Student: The target is an archaeal peptidyl-tRNA hydrolase: MAYFDLRAADEYKLVVLVREDLKMTRGKIAAQTGHAVVNCLLSVMKKDSKSFERWTLNNQPIIVLRVNSEKELFEFKAILDAQSINNSVVCDAGRTEVEPGTITCMGIGPAAASVIDKITGELKML

The starting binder is an antibody Fv: VH: QVQLVQSGAEVKKPGASVKVSCKAFGYTDLRNFIHWVRQAPGQGLEWVGWIFIAVGATNYAQKFQGRVTMTRDTSISTAYMELSRLRSDDTAVYYCARSPFGVYGLDIWGQGTMVTVSS VL: DIQMTQSPSSVSASVGDRVTIACRASESISNFLNWYQQRPGKAPQLLIYAATNLESGVPSRFSGSGSGTDFTLTINSLQPEDFATYYCQQIKNYPYTFGGGTKLEIK

Where do they meet?

Tutor: Mostly on target helices, spanning Glu70 to Gln83 and Asp117 to Ile119, plus Glu122 in a loop. Every structure and binding outcome here is a computational prediction, not a measurement. H: and L: mark the antibody's heavy and light chains, each numbered sequentially; unprefixed residues belong to the target.

Student: Round one is H:F52L, in CDR-H2, where H:Phe52 rests against Ile79. What happens?

Tutor: Predicted binding is far weaker, and no reliable pose emerges. Leucine is still hydrophobic, but may lack the broad face that a ring offers Ile79.

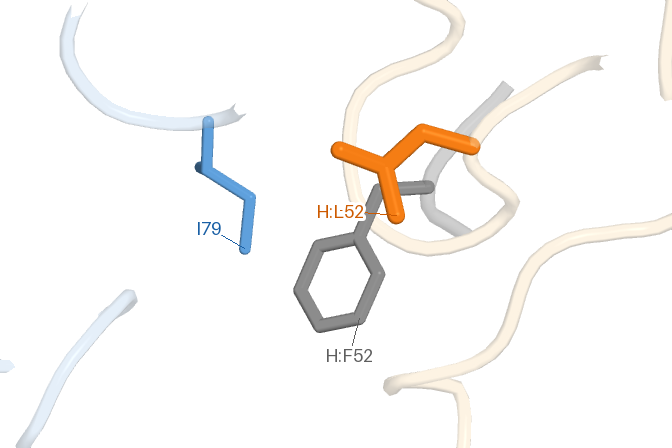
H:F52L beside Ile79, with the old side chain gray, the new one orange and target residues blue. These views use one predicted model apiece and draw its polar contacts as dashes; some don't hold up in repeat predictions, and the text doesn't count them.

Student: What about H:F52H, putting a different ring by Ile79?

Tutor: Again predicted binding is much weaker, with the antibody's placement uncertain. Histidine is smaller and more polar, probably a poor partner for isoleucine.

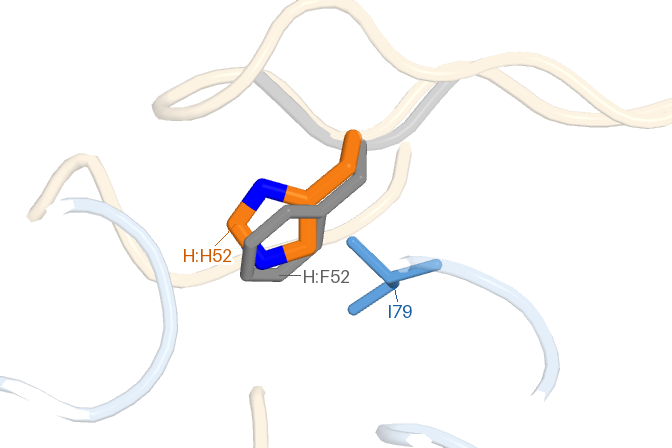
H:F52H overlaid on the earlier design's pose, with Ile79.

Student: In the same loop, H:Ala57 touches Ile79 and Gln83. How does H:A57Q fare?

Tutor: It gives far weaker predicted binding and no trustworthy pose. Glutamine may be too large for a space occupied by a methyl group. The starting design remains the current lead.

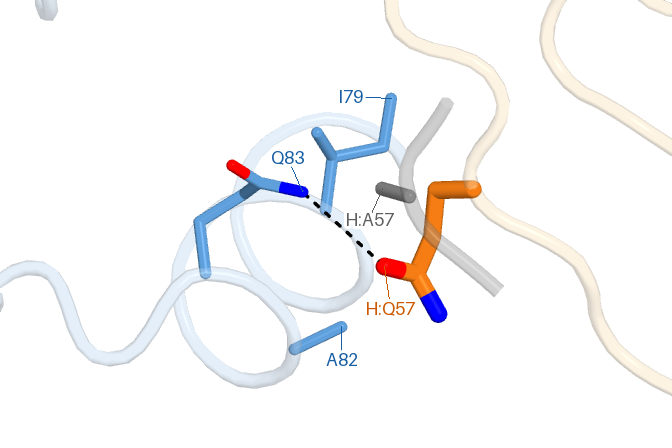
H:A57Q with Ile79, Ala82 and Gln83.

Student: H:Ser99 in CDR-H3 has no consistent target contact. What does H:S99H do?

Tutor: Predicted binding is stronger, making this the current lead. H:His99 hydrogen-bonds to Glu75, presumably reaching a carboxylate too distant for serine. That apparently outweighs a lost contact between H:Val55 and Ile119.

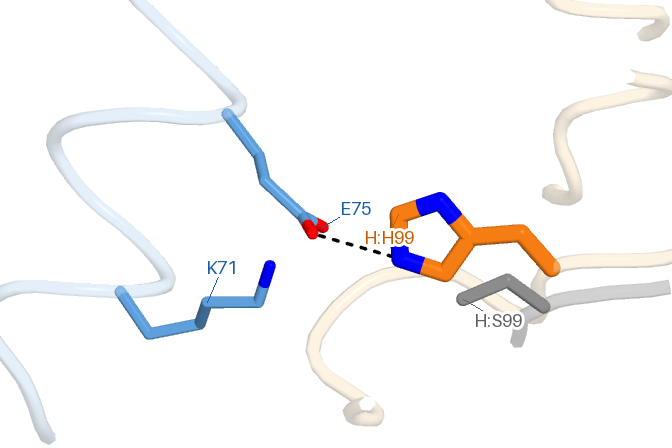
H:S99H with Lys71 and Glu75.

Student: H:Ala54 in CDR-H2 also lacks a regular partner. And H:A54K?

Tutor: Much stronger predicted binding, so it joins H:His99 in the current lead. H:Lys54 forms a salt bridge with Glu122 and a hydrogen bond to the Lys118 backbone. Its long, positively charged side chain seems well suited to reaching both oxygen-bearing groups.

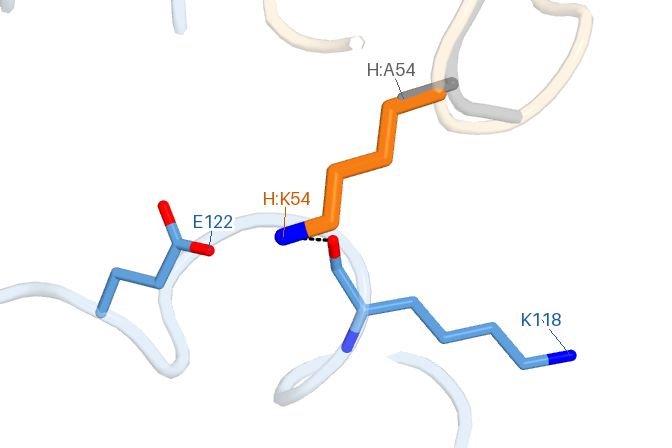
H:A54K with Lys118 and Glu122.

Student: H:K54A/L:N31S removes that lysine and changes L:Asn31, a CDR-L1 residue without lasting target contact. What follows?

Tutor: Predicted binding is weaker, and neither substitution is kept. Neither new residue engages the target consistently. Given the previous round, losing the links to Lys118 and Glu122 is the likely cause; the light-chain change's own effect is unknown.

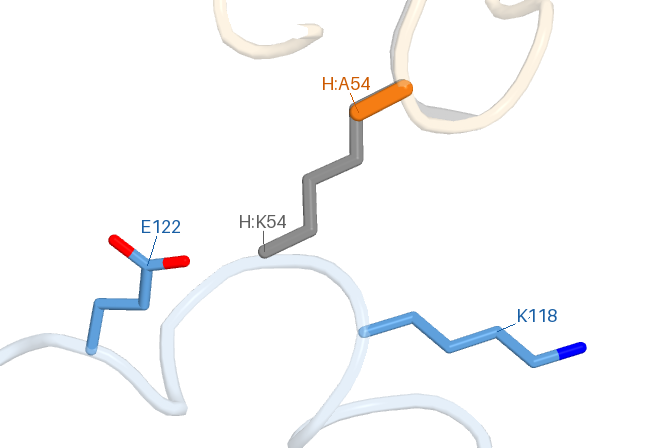
H:K54A with Lys118 and Glu122.

Student: H:Phe33 in CDR-H1 lies against Glu75 and Ile79. How about H:F33H?

Tutor: Predicted binding becomes far weaker, without a dependable pose. Histidine could in principle hydrogen-bond to glutamate, but this spot seems to need a nonpolar surface against Ile79 and the carbons of Glu75.

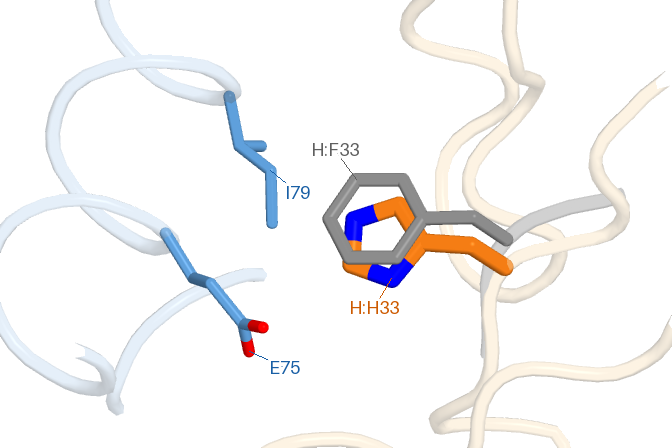
H:F33H with Glu75 and Ile79.

Student: In CDR-H3, the H:Gly102 backbone hydrogen-bonds to Glu75, while H:Tyr104 leans on Lys71. What comes of H:G102K/H:Y104S?

Tutor: The pair makes predicted binding much weaker and leaves the pose unresolved. Replacing glycine could distort or crowd the loop, and serine offers Lys71 little surface. Either or both could be responsible.

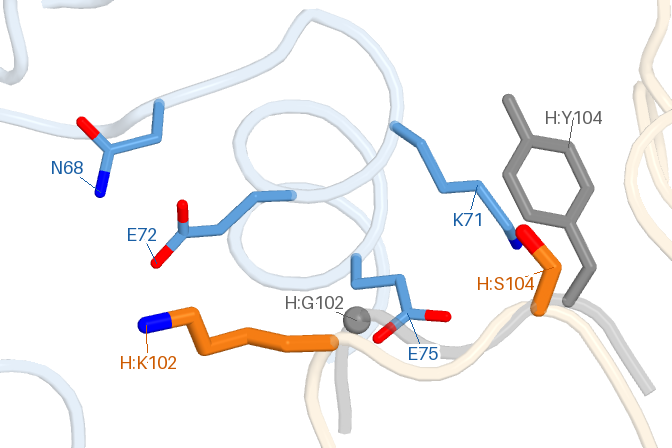
H:G102K/H:Y104S with Asn68, Lys71, Glu72 and Glu75.

Student: And H:Y104H alone, at that Lys71 contact?

Tutor: Predicted binding is essentially unchanged, so the current lead keeps tyrosine. H:His104 also rests on Lys71, suggesting that either ring can cover the lysine's hydrocarbon stem.

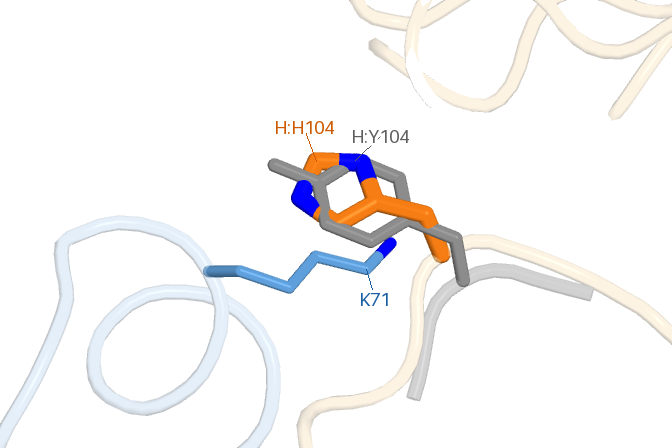
H:Y104H with Lys71.

Student: H:H99S puts serine back where histidine bonds to Glu75. What is the result?

Tutor: Weaker predicted binding, so histidine stays. Serine loses the hydrogen bond, and although H:Ala57 picks up contact with Ile79, that appears not to compensate. This agrees with round four.

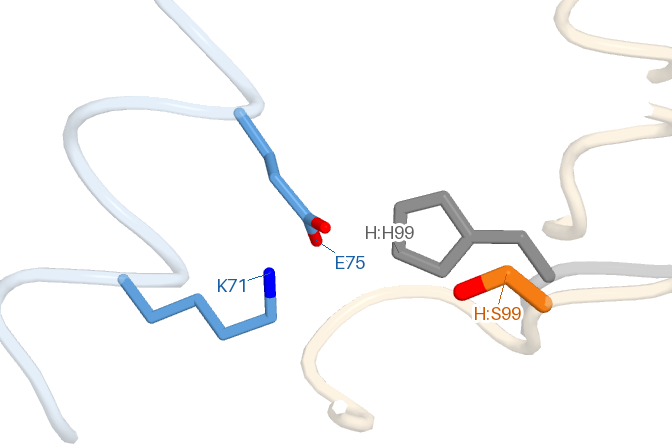
H:H99S with Lys71 and Glu75.

Student: H:Arg31 in CDR-H1 now has a salt bridge with Glu122. What if H:R31N/H:H99Q replaces both it and the histidine at Glu75?

Tutor: Then predicted binding is far weaker, with no pose firm enough to read. Asparagine lacks the charge for a salt bridge, and glutamine may not reproduce histidine's bonding geometry. This round cannot separate those effects.

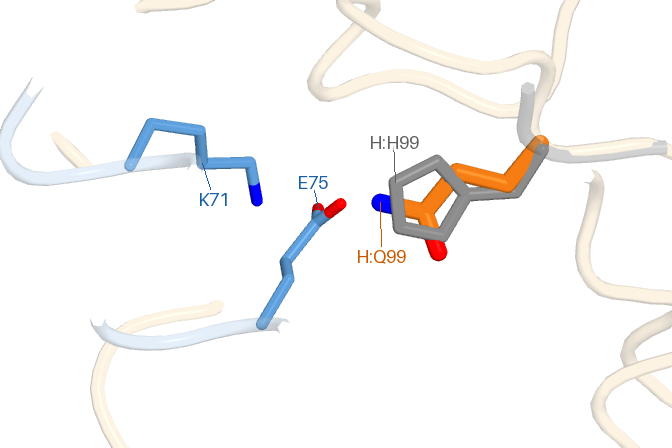
H:H99Q overlaid on the earlier design's pose, with Lys71 and Glu75.

Student: H:F52Y/L:F32Y adds hydroxyls to H:Phe52, against Ile79, and to CDR-L1's L:Phe32, against Lys71. How does that compare?

Tutor: Predicted binding is stronger, and both enter the current lead. Each ring keeps its partner, and L:Tyr32 adds a hydrogen bond to Glu70. That bond is a plausible explanation, though neither substitution appears alone. Unlike leucine or histidine, H:Tyr52 preserves the six-membered aromatic ring over Ile79.

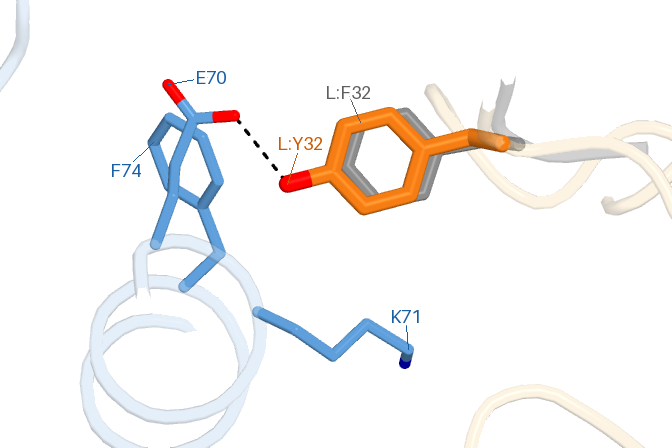
L:F32Y with Glu70, Lys71 and Phe74.

Student: In CDR-H3, H:Phe101 contacts Glu72, Glu75, Phe76 and Ile79, while H:Val103 only grazes Lys71 and Glu75. What about H:F101L/H:V103D?

Tutor: This pair is carried forward too, as predicted binding is stronger. H:Leu101 retains only Glu72 and Phe76, and H:Asp103 still just brushes the same neighbors. Elsewhere, H:Arg31 settles against Glu122 and H:Lys54 against Lys118, while H:Asp29 comes near Glu122, a potentially repulsive pairing. A small shift in fit may help, but the contacts don't clearly explain the gain.

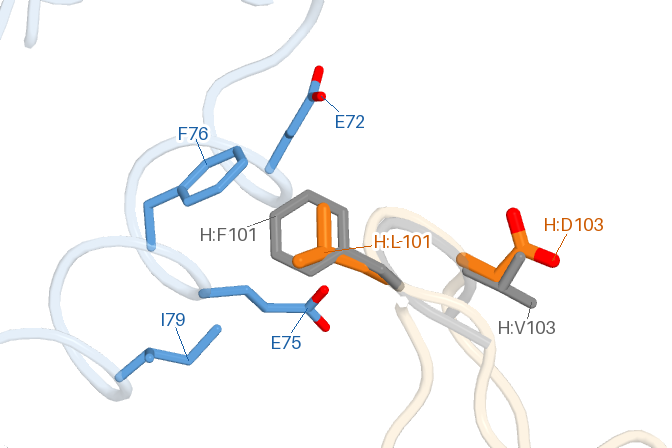
H:F101L/H:V103D with Glu72, Glu75, Phe76 and Ile79.

Student: H:Ala57 now touches Gln83, and L:Tyr32 engages Glu70 and Lys71. What does H:A57D/L:Y32H give?

Tutor: Far weaker predicted binding, and no credible pose. Aspartate may push a charge into tight surroundings, while histidine may fall short of Glu70. Their individual costs are unknown.

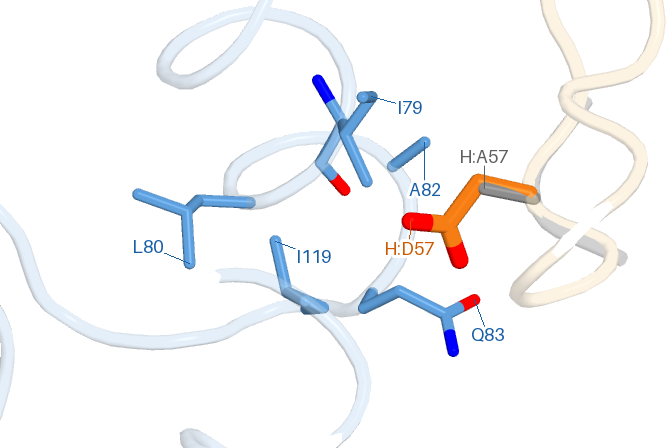
H:A57D overlaid on the earlier design's pose, with Ile79, Leu80, Ala82, Gln83 and Ile119.

Student: And H:A57M, exchanging that alanine by Gln83 for a longer nonpolar residue?

Tutor: Against the current lead, predicted binding is much weaker. H:Met57 touches Ala82 as well as Gln83, but H:Val55 loses Gln83 and L:Ile91 loses Lys71. The extra bulk probably nudges the antibody out of position, consistent with the glutamine and aspartate variants.

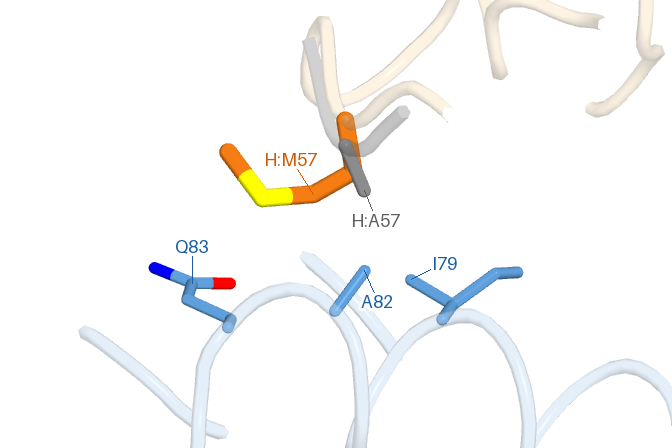
H:A57M with Ile79, Ala82 and Gln83.

Student: Which design comes out best overall?

Tutor: The one from round thirteen, carrying H:F52Y/H:A54K/H:S99H/H:F101L/H:V103D/L:F32Y. Its predicted binding is far stronger than the starting design's, and its interface is modelled with confidence.

Its sequence is: VH: QVQLVQSGAEVKKPGASVKVSCKAFGYTDLRNFIHWVRQAPGQGLEWVGWIYIKVGATNYAQKFQGRVTMTRDTSISTAYMELSRLRSDDTAVYYCARHPLGDYGLDIWGQGTMVTVSS VL: DIQMTQSPSSVSASVGDRVTIACRASESISNYLNWYQQRPGKAPQLLIYAATNLESGVPSRFSGSGSGTDFTLTINSLQPEDFATYYCQQIKNYPYTFGGGTKLEIK

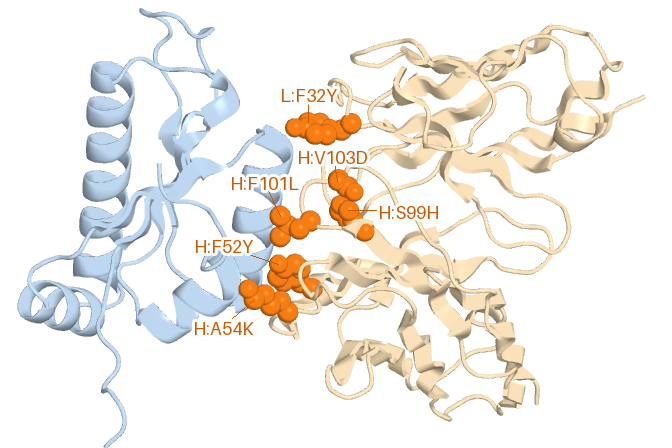
The whole final complex, with the target pale blue, the binder pale orange and side chains that differ from the start as orange spheres.

Student: So what does this target want from a binder?

Tutor: The predictions favor a nonpolar center with polar partners around it. Large aromatic rings at H:33 and H:52 cover Ile79, while H:Trp50 and L:Tyr94, never varied here, cover Ala78. Glu75 takes hydrogen bonds from H:His99 and the H:Gly102 backbone. Glu122 pairs with long, positive side chains at H:54 and H:31. H:Lys54 and H:His99 have the clearest individual support.

Lys71 accepts tyrosine or histidine at H:104, and tyrosine at L:32 also reaches Glu70. Leucine suffices at H:101, against Glu72 and Phe76, although it and L:Tyr32 are each supported only as part of a pair.

For stronger predicted binding, keep H:57 as small as alanine, and avoid histidine at H:33 or H:52 and leucine at H:52. Be wary, too, of replacing H:Gly102 or H:Arg31, though that caution rests on paired substitutions.